# Fitting a helical minibinder to a CheY-like receiver protein

The site poses a problem of mixed chemistry. One target helix displays phenylalanine, leucine and valine among acidic side chains and a histidine, and a neighbouring loop adds hydrophobic surface and backbone groups. A binder has to cover the greasy parts without stranding the polar ones away from water or a partner.

The target is a putative two-component response regulator receiver (CheY-like protein) from Bradyrhizobium: MAGPMRANDRARILIVEDDPLIGFDLAVELEHAGFAVVGVAPSVAKALTLFEQHGCDLAILDVNLGRETSAPIASMLAAAHVPFIGVTGYLVDQCPPEFSAVPLLSKPFQTTRLVAELRRQLSTQS

The starting design is a 65-residue minibinder: MSIEEQEEAVVDQAEKLGIAADFIARTIENGTADSLEQLIQYAEVALAKAKELKEMIKELRRMAQ

Computed backbone of the complex, before any changes:
């Protein structure tokens, strides 16, 4: 028999985005939509640290982080069986192969479309 | 746009401003910030949200005239 639902049981999201203004605004939008943002990582190194220390239920990865791609985070999340969504300005066939089997949203995208995709991904885990 | 729609938009913006401030506080408390420069940028976003809220309330005032 399942126990009572916990209060504040929001899905926990990690954002990987190198522009702090874009990443923070997205974090505010997602929290307003009912998610709990674990953090905003501007780099692969910070994303690995945040994931190791806090975990997440799903991640949003900007494919290009300036001087690097987020492919190493995508590989780690796949190995950990944590779903993720890619965000890109690239054509789909130009994205690293680590993103070939996940949803990709083209920039510019509307926040409402991202929220809908997050909800779809979280519901397919059950 | 109706007055009711503008009121809803004002409430949403105010809620987002509160979330922004709370997220900054939690980032400090949890040690999840990448740098102090990142936190300064977060504060700039919160300031921009407050300025936008002010303008949205001015528009609501104009619509009520």
């Amino acid at each position: 028999m399942a126990g009572p639902m916990r209060a504040n049981d929001r899905a926990r999201i990690l954002i990987v985005e190198d522009d702090p203004l874009i990443g923070f605004d997205l974090a505010v939008e997602l929290e307003h939509a009912g998610f709990a943002v674990v953090g905003v990582a501007p780099s692969v190194a910070k994303a690995l640290t945040l994931f190791e220390q806090h975990g997440c239920d799903l991640a949003i990865l900007d494919v290009n982080l300036g001087r690097e791609t987020s492919a190493p985070i995508a590989s780690m999340l796949a190995a950990a069986h944590v779903p993720f969504i890619g965000v890109t300005g690239y054509l789909v066939d130009q994205c690293p192969p680590e993103f070939s089997a996940v949803p990709l949203l083209s920039k510019p995208f509307q926040t409402t479309r991202l929220v809908a995709e997050l909800r779809r991904q979280l519901s397919t885990q059950s | 746009m109706s007055i009711e729609e503008q009121e809803e938009a004002v409430v949403d913006q105010a809620e987002k401003l509160g979330i922004a401030a709370d997220f900054i506080a939690r980032t400090i408390e949890n040690g999840t910030a990448d740098s102090l420069e990142q936190l300064i940028q977060y504060a700039e976003v919160a300031l921009a949200k407050a300025k936008e809220l002010k303008e949205m309330i001015k528009e609501l005032r104009r619509m009520a005239q």

Nothing here is measured in a lab: both the structures and the effects of mutations are computed. Each variant is made from, and compared with, the baseline, meaning the best design so far. Mutations are always in the binder, and target residues are identified as such.

## Lys16→Ile

Lys16, on the binder's first helix, lies against target Val28, Glu29 and His32 and forms a salt bridge with that glutamate. With isoleucine, predicted affinity is about the same, and the baseline stands. Ile16 touches only target His32, so the salt bridge seems dispensable, perhaps because binder Ala20 picks up the contact with target Val28.

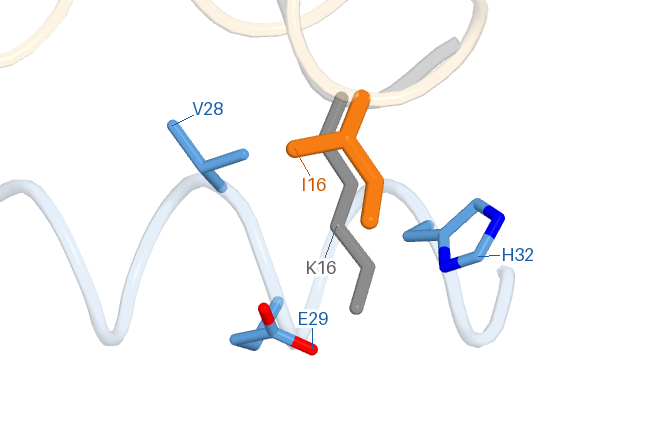
Lys16→Ile beside target Val28, Glu29 and His32, with the old side chain gray, the new one orange and target residues blue. Dashes in these pictures mark polar contacts in a single prediction; the description keeps to bonds found in a majority of the models.

## Asp12→Ser/Ile19→Phe

Also on the first helix, Asp12 touches target His32, while Ile19 spans target Val28, Glu31 and His32. The modelled interaction gets far weaker. Ser12 hardly reaches the histidine, Phe19 lacks the valine contact, and binder Asp22 ends up near target Glu31. Lost packing and charge repulsion could both contribute, though this variant cannot separate the mutations.

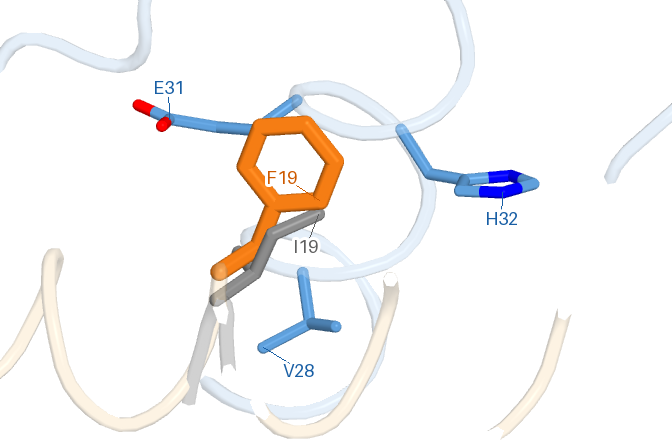
Ile19→Phe with target Val28, Glu31 and His32.

## Ala20→Thr

Ala20, in the first helix, rests its methyl group on target Phe24. The threonine variant is a much poorer predicted binder. Thr20 still meets the ring, but binder Ile24 no longer does, suggesting that a branched, partly polar side chain disturbs a tight fit.

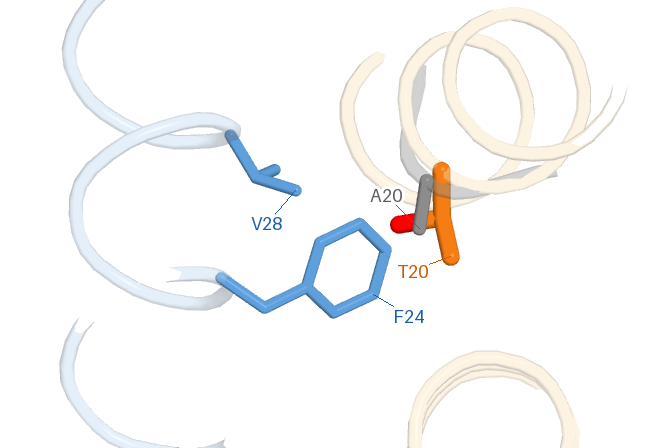
Ala20→Thr near target Phe24 and Val28.

## Ala20→Ile

The same alanine against target Phe24 now becomes isoleucine. Predicted affinity is far lower. The binder cannot be placed reliably, so there are no contacts to interpret. Since polar and hydrophobic replacements both fare badly, bulk or branching is the likely trouble.

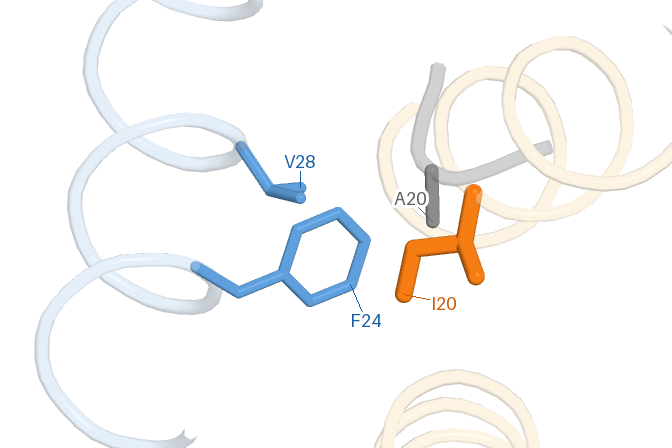
Ala20→Ile near target Phe24 and Val28.

## Tyr42→Gln

Tyr42 reaches target Phe24 from the binder's second helix. Glutamine leaves the modelled interaction about as strong as before and is not adopted. It keeps the ring contact, while binder Phe23 and Ile24 lose hydrophobic contacts and Lys49 gains a salt bridge to target Glu29. These shifts may roughly cancel.

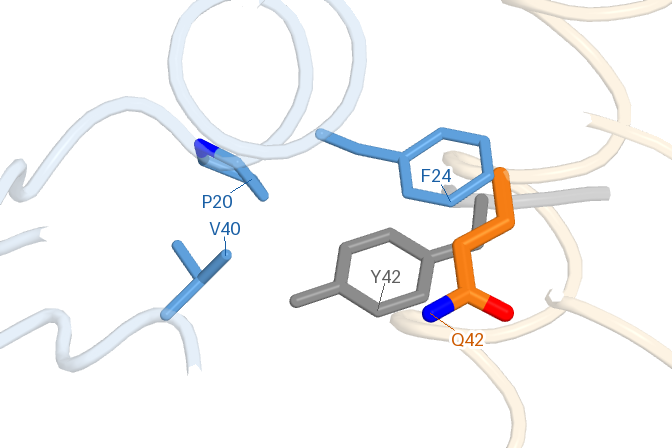
Tyr42→Gln among target Pro20, Phe24 and Val40.

## Tyr42→Phe

Here the tyrosine on target Phe24 loses just its hydroxyl. The modelled interface improves, and this variant becomes the baseline. Phe42 contacts target Pro20 and Val40 as well as Phe24. Without a hydroxyl needing water or a hydrogen bond, the ring can probably settle better into this nonpolar patch.

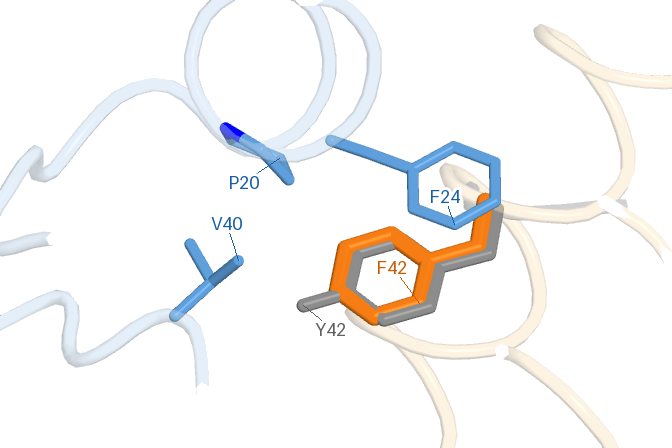
Tyr42→Phe among target Pro20, Phe24 and Val40.

## Asp12→Ser/Ile40→Val

Asp12 leans on target His32, whereas Ile40, in the second helix, has no persistent target contact. The double mutant is a better predicted binder, and both mutations are carried forward. Ser12 only grazes the histidine and binder Val40 stays off the target, so the contacts do not explain the gain. Serine's presence here does cast suspicion on Phe19 in the earlier pair.

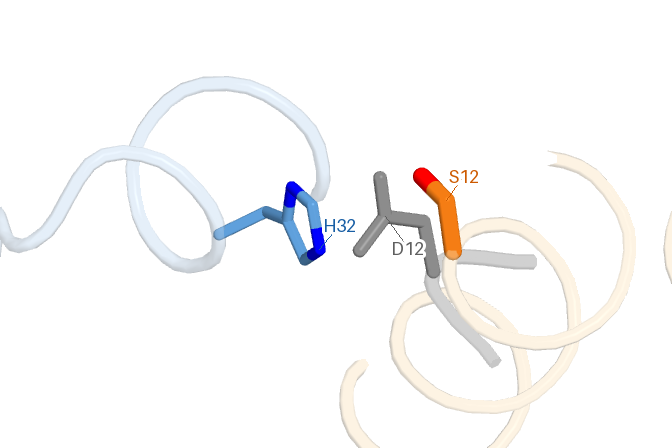
Asp12→Ser next to target His32.

## Gln41→Met

Gln41, on the second helix, touches target Pro20. Predicted affinity is essentially unchanged with methionine, so glutamine stays. Met41 reaches target Leu21 as well as Pro20, but the added contact may be too peripheral to repay ordering a flexible side chain.

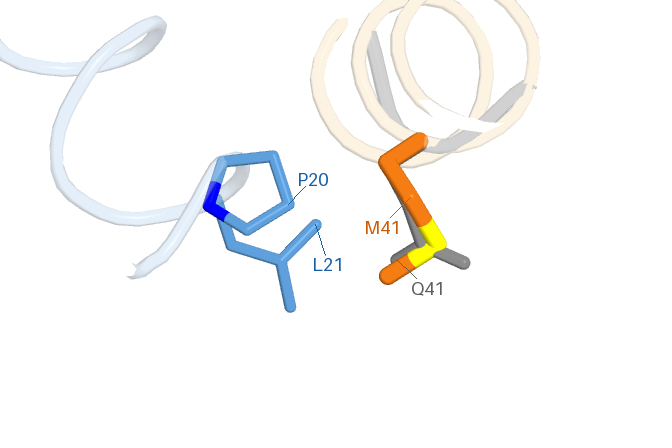
Gln41→Met with target Pro20 and Leu21.

## Ala33→Val

Ala33 lies in the loop between the binder's helices, its backbone hydrogen-bonded to target Lys46. With valine, the modelled interface deteriorates. The hydrogen bond survives, but binder Phe42 loses target Val40. A branched residue may alter the loop enough to shift the following helix.

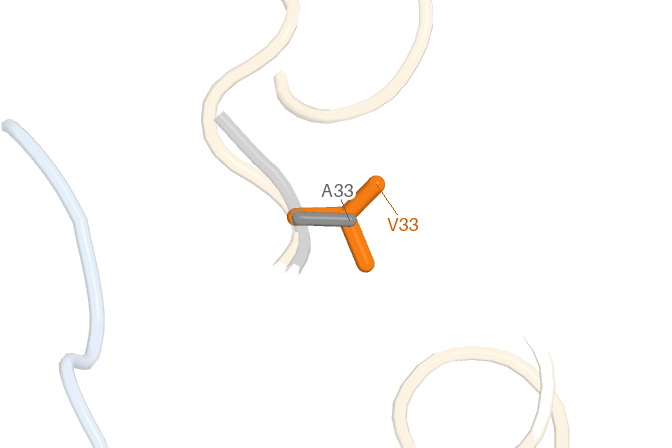
Ala33→Val, with no target residue near enough to be drawn.

## Asp34→Ile/Phe42→Met

In this baseline, loop residue Asp34 sits against target Pro42 and Lys46, and Phe42 against target Phe24 and Val40. Replacing both makes the modelled interaction much weaker. Ile34 makes no lasting contact, Met42 retains only target Phe24, and binder Thr32 leaves target Leu50 and His54. The loop appears to lift away, and either mutation could be responsible.

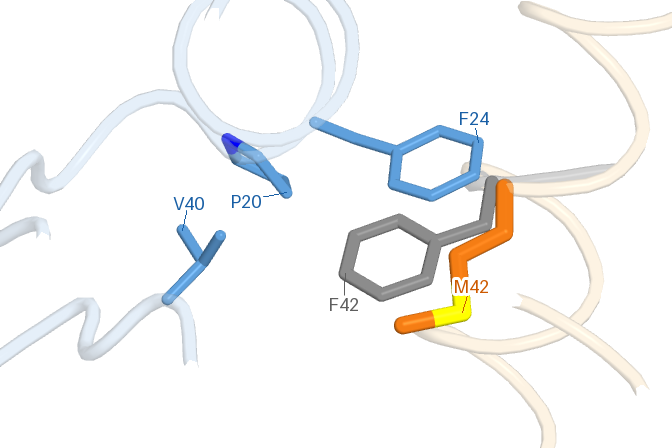
Phe42→Met among target Pro20, Phe24 and Val40.

## Val45→Gly

Val45, on the second helix, contacts target Leu21 and Phe24. Predicted affinity is higher with glycine, which joins the baseline. Gly45 scarcely meets either residue, and binder Phe23 loses target Glu31, but binder Ala46 now reaches target Phe24. Glycine usually costs helix stability, so the likely compensation is a closer approach to the ring.

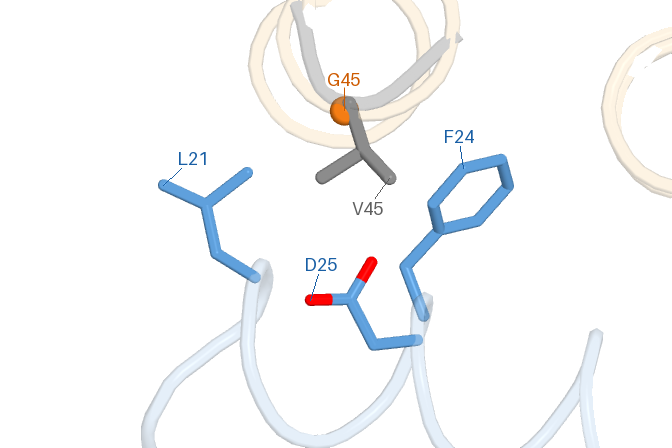
Val45→Gly facing target Leu21, Phe24 and Asp25.

## Ala20→Met/Gly45→Tyr

Ala20 rests on target Phe24, and Gly45 just brushes target Leu21 and Phe24. This pair gives a far poorer predicted binder. Met20 adds target Val28, while Tyr45 lies against target Leu21, Phe24 and Asp25 and hydrogen-bonds to the aspartate. However, binder Ala46 loses the ring, and Lys49 loses target Val28 and its salt bridge to target Asp25. The large side chains probably prop the surfaces apart despite their own new contacts.

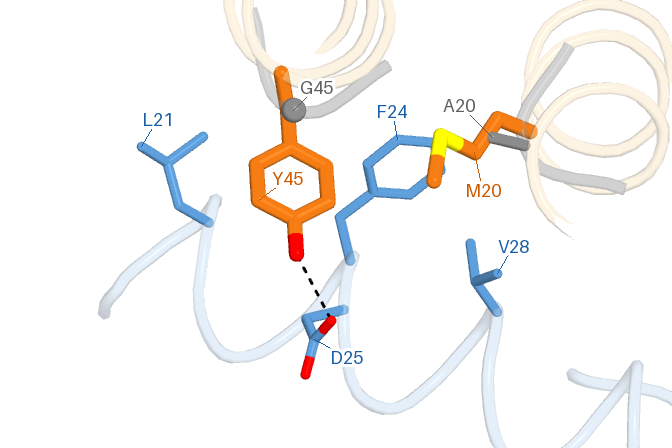
Ala20→Met/Gly45→Tyr with target Leu21, Phe24, Asp25 and Val28.

## Gln38→Ile/Gln41→Met

Gln38, early in the second helix, hydrogen-bonds to the backbone of target Val40, and Gln41 touches target Pro20. The modelled interaction gets weaker. Both new side chains contact that proline, and the hydrogen bond is gone. Because Met41 alone was neutral in an earlier baseline, losing Gln38 is the likelier cause.

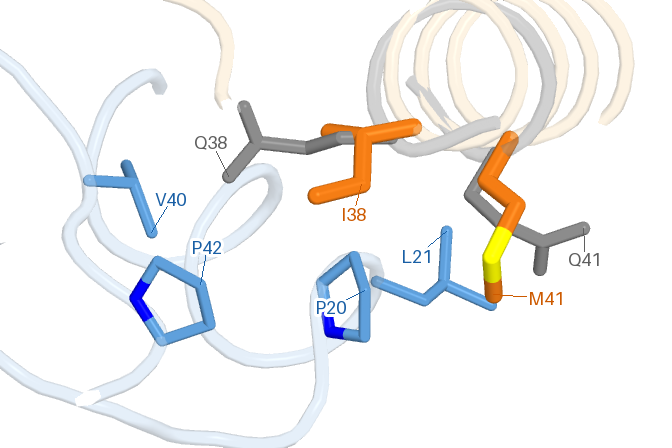
Gln38→Ile/Gln41→Met beside target Pro20, Leu21, Val40 and Pro42.

## Phe42→Ile

Phe42 bridges target Pro20, Phe24 and Val40. Isoleucine makes the modelled interface deteriorate sharply. Ile42 holds only target Phe24, binder Phe23 loses target Val40, and Thr32 loses target Leu50 and His54, although Asp34 gains a salt bridge to target Lys46. Hydrophobicity alone seems unable to replace the ring's reach and flat shape.

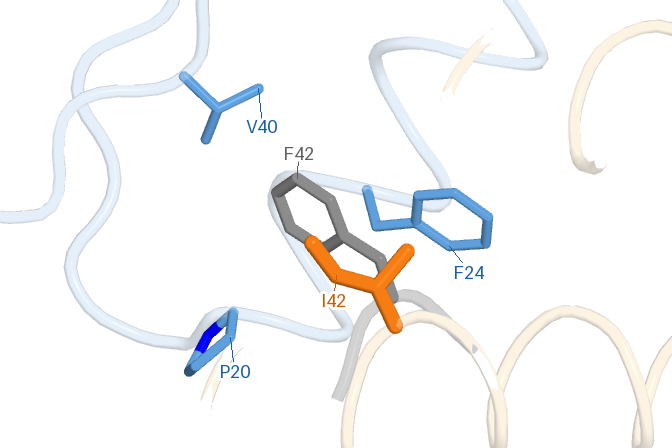
Phe42→Ile among target Pro20, Phe24 and Val40.

## Gln38→Trp

Gln38, with its bond to the backbone of target Val40, now changes alone. Predicted affinity is lower. Trp38 spreads over target Pro20, Val40 and Pro42 without making that bond. As with isoleucine, nonpolar contact appears a poor trade for satisfying a backbone group.

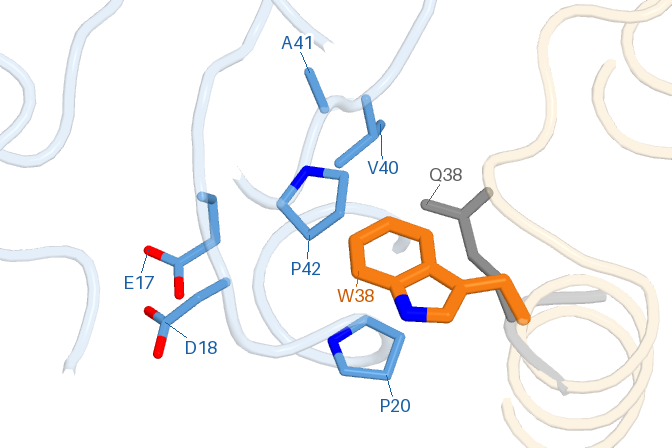
Gln38→Trp with nearby target residues, including Pro20, Val40 and Pro42.

## Asp34→Thr

Asp34 contacts target Pro42 and Lys46 from the loop. The threonine variant is a comparable predicted binder, and the baseline is retained. Thr34 keeps both contacts and takes over the backbone hydrogen bond to the lysine from binder Ala33, while Thr32 bonds to the backbone of target Val38. Negative charge here is apparently optional.

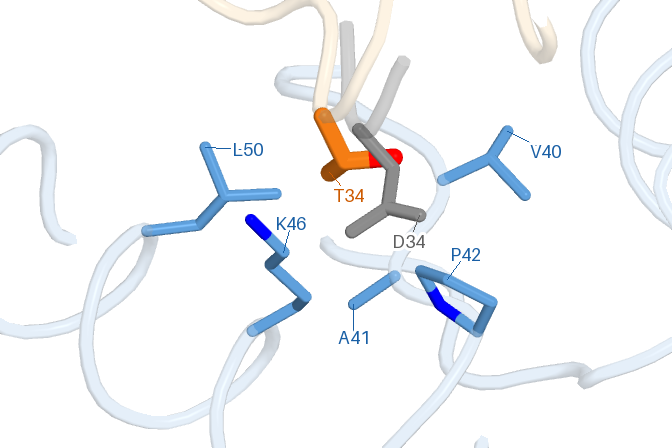
Asp34→Thr with nearby target residues, including Pro42, Lys46 and Leu50.

## Ala46→Arg

Ala46, on the second helix, sits against target Phe24. With arginine, the modelled interaction is far weaker. Arg46 forms a salt bridge with target Asp25, but binder positions 20, 24 and 46 all lose the ring. One new ion pair probably cannot repay breaking up that hydrophobic cluster.

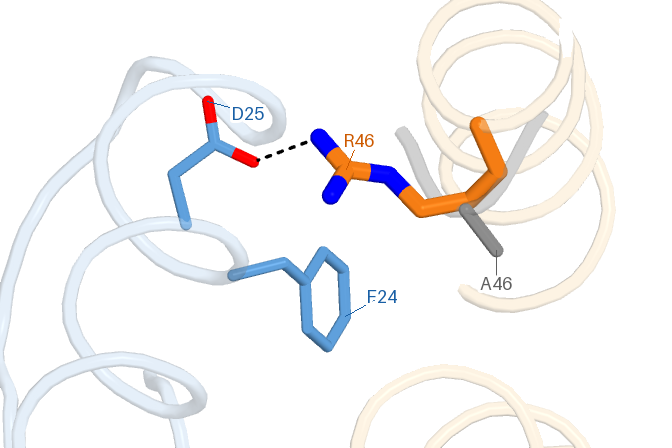
Ala46→Arg facing target Phe24 and Asp25.

## Glu15→Thr

Glu15, on the first helix, hydrogen-bonds to target His32. Predicted affinity holds roughly level, and glutamate stays. Thr15 rests against the histidine instead, suggesting that this edge of the site accepts either kind of contact.

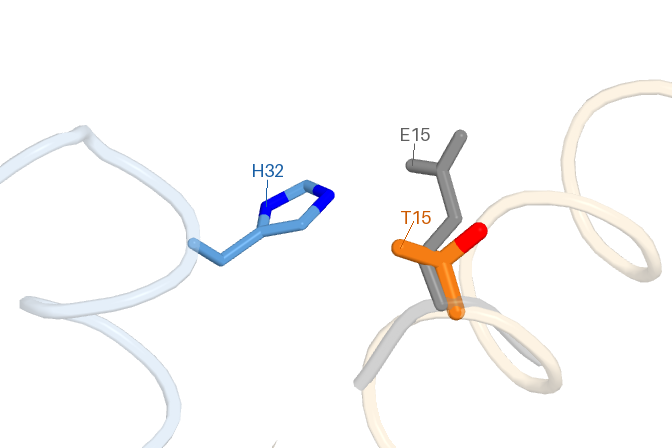
Glu15→Thr next to target His32.

## The final design and what this target wants

The best design carries Asp12→Ser/Ile40→Val/Tyr42→Phe/Val45→Gly. It is a far better predicted binder than the start, with a confidently modelled interface.

Final sequence: MSIEEQEEAVVSQAEKLGIAADFIARTIENGTADSLEQLVQFAEGALAKAKELKEMIKELRRMAQ

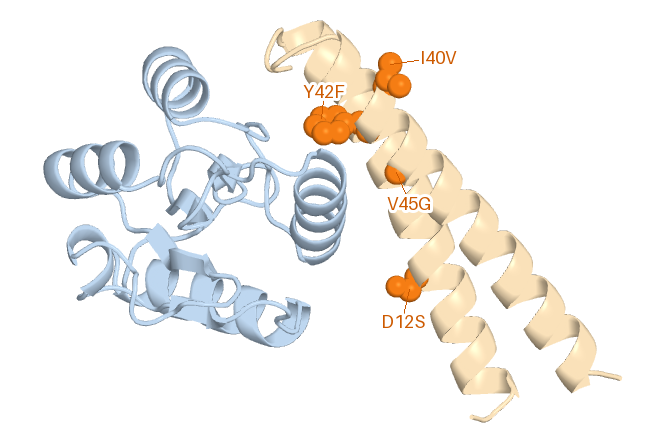
The final complex, with the target pale blue, the binder pale orange and side chains that differ from the start as orange spheres.

The predictions favor a close hydrophobic enclosure of target Phe24, built from binder Ala20, Phe23, Ile24, Phe42 and Ala46. Phenylalanine is the best residue tried at binder position 42, where it also reaches target Pro20 and Val40. Around it, small residues are preferred: alanine at 20 and 46, and glycine at 45.

Beyond this core, the predictions favor binder Gln38 bonded to the target backbone, and a loop that keeps Ala33 and seats Thr32 on target Leu50 and His54. Position 34 accepts aspartate or threonine. Binder Ile19 covers target Val28, while Arg26 and Lys49 pair with target Glu31 and Asp25, though no variant isolates their contributions. Binder positions 15, 16 and 41 each tolerate the replacement tried.

The changes to avoid, by these predictions, are adding bulk at the small positions around target Phe24, making binder position 42 aliphatic, and exchanging the Gln38 hydrogen bond for hydrophobic surface. New contacts are expected to count for little when they displace the packing around that ring.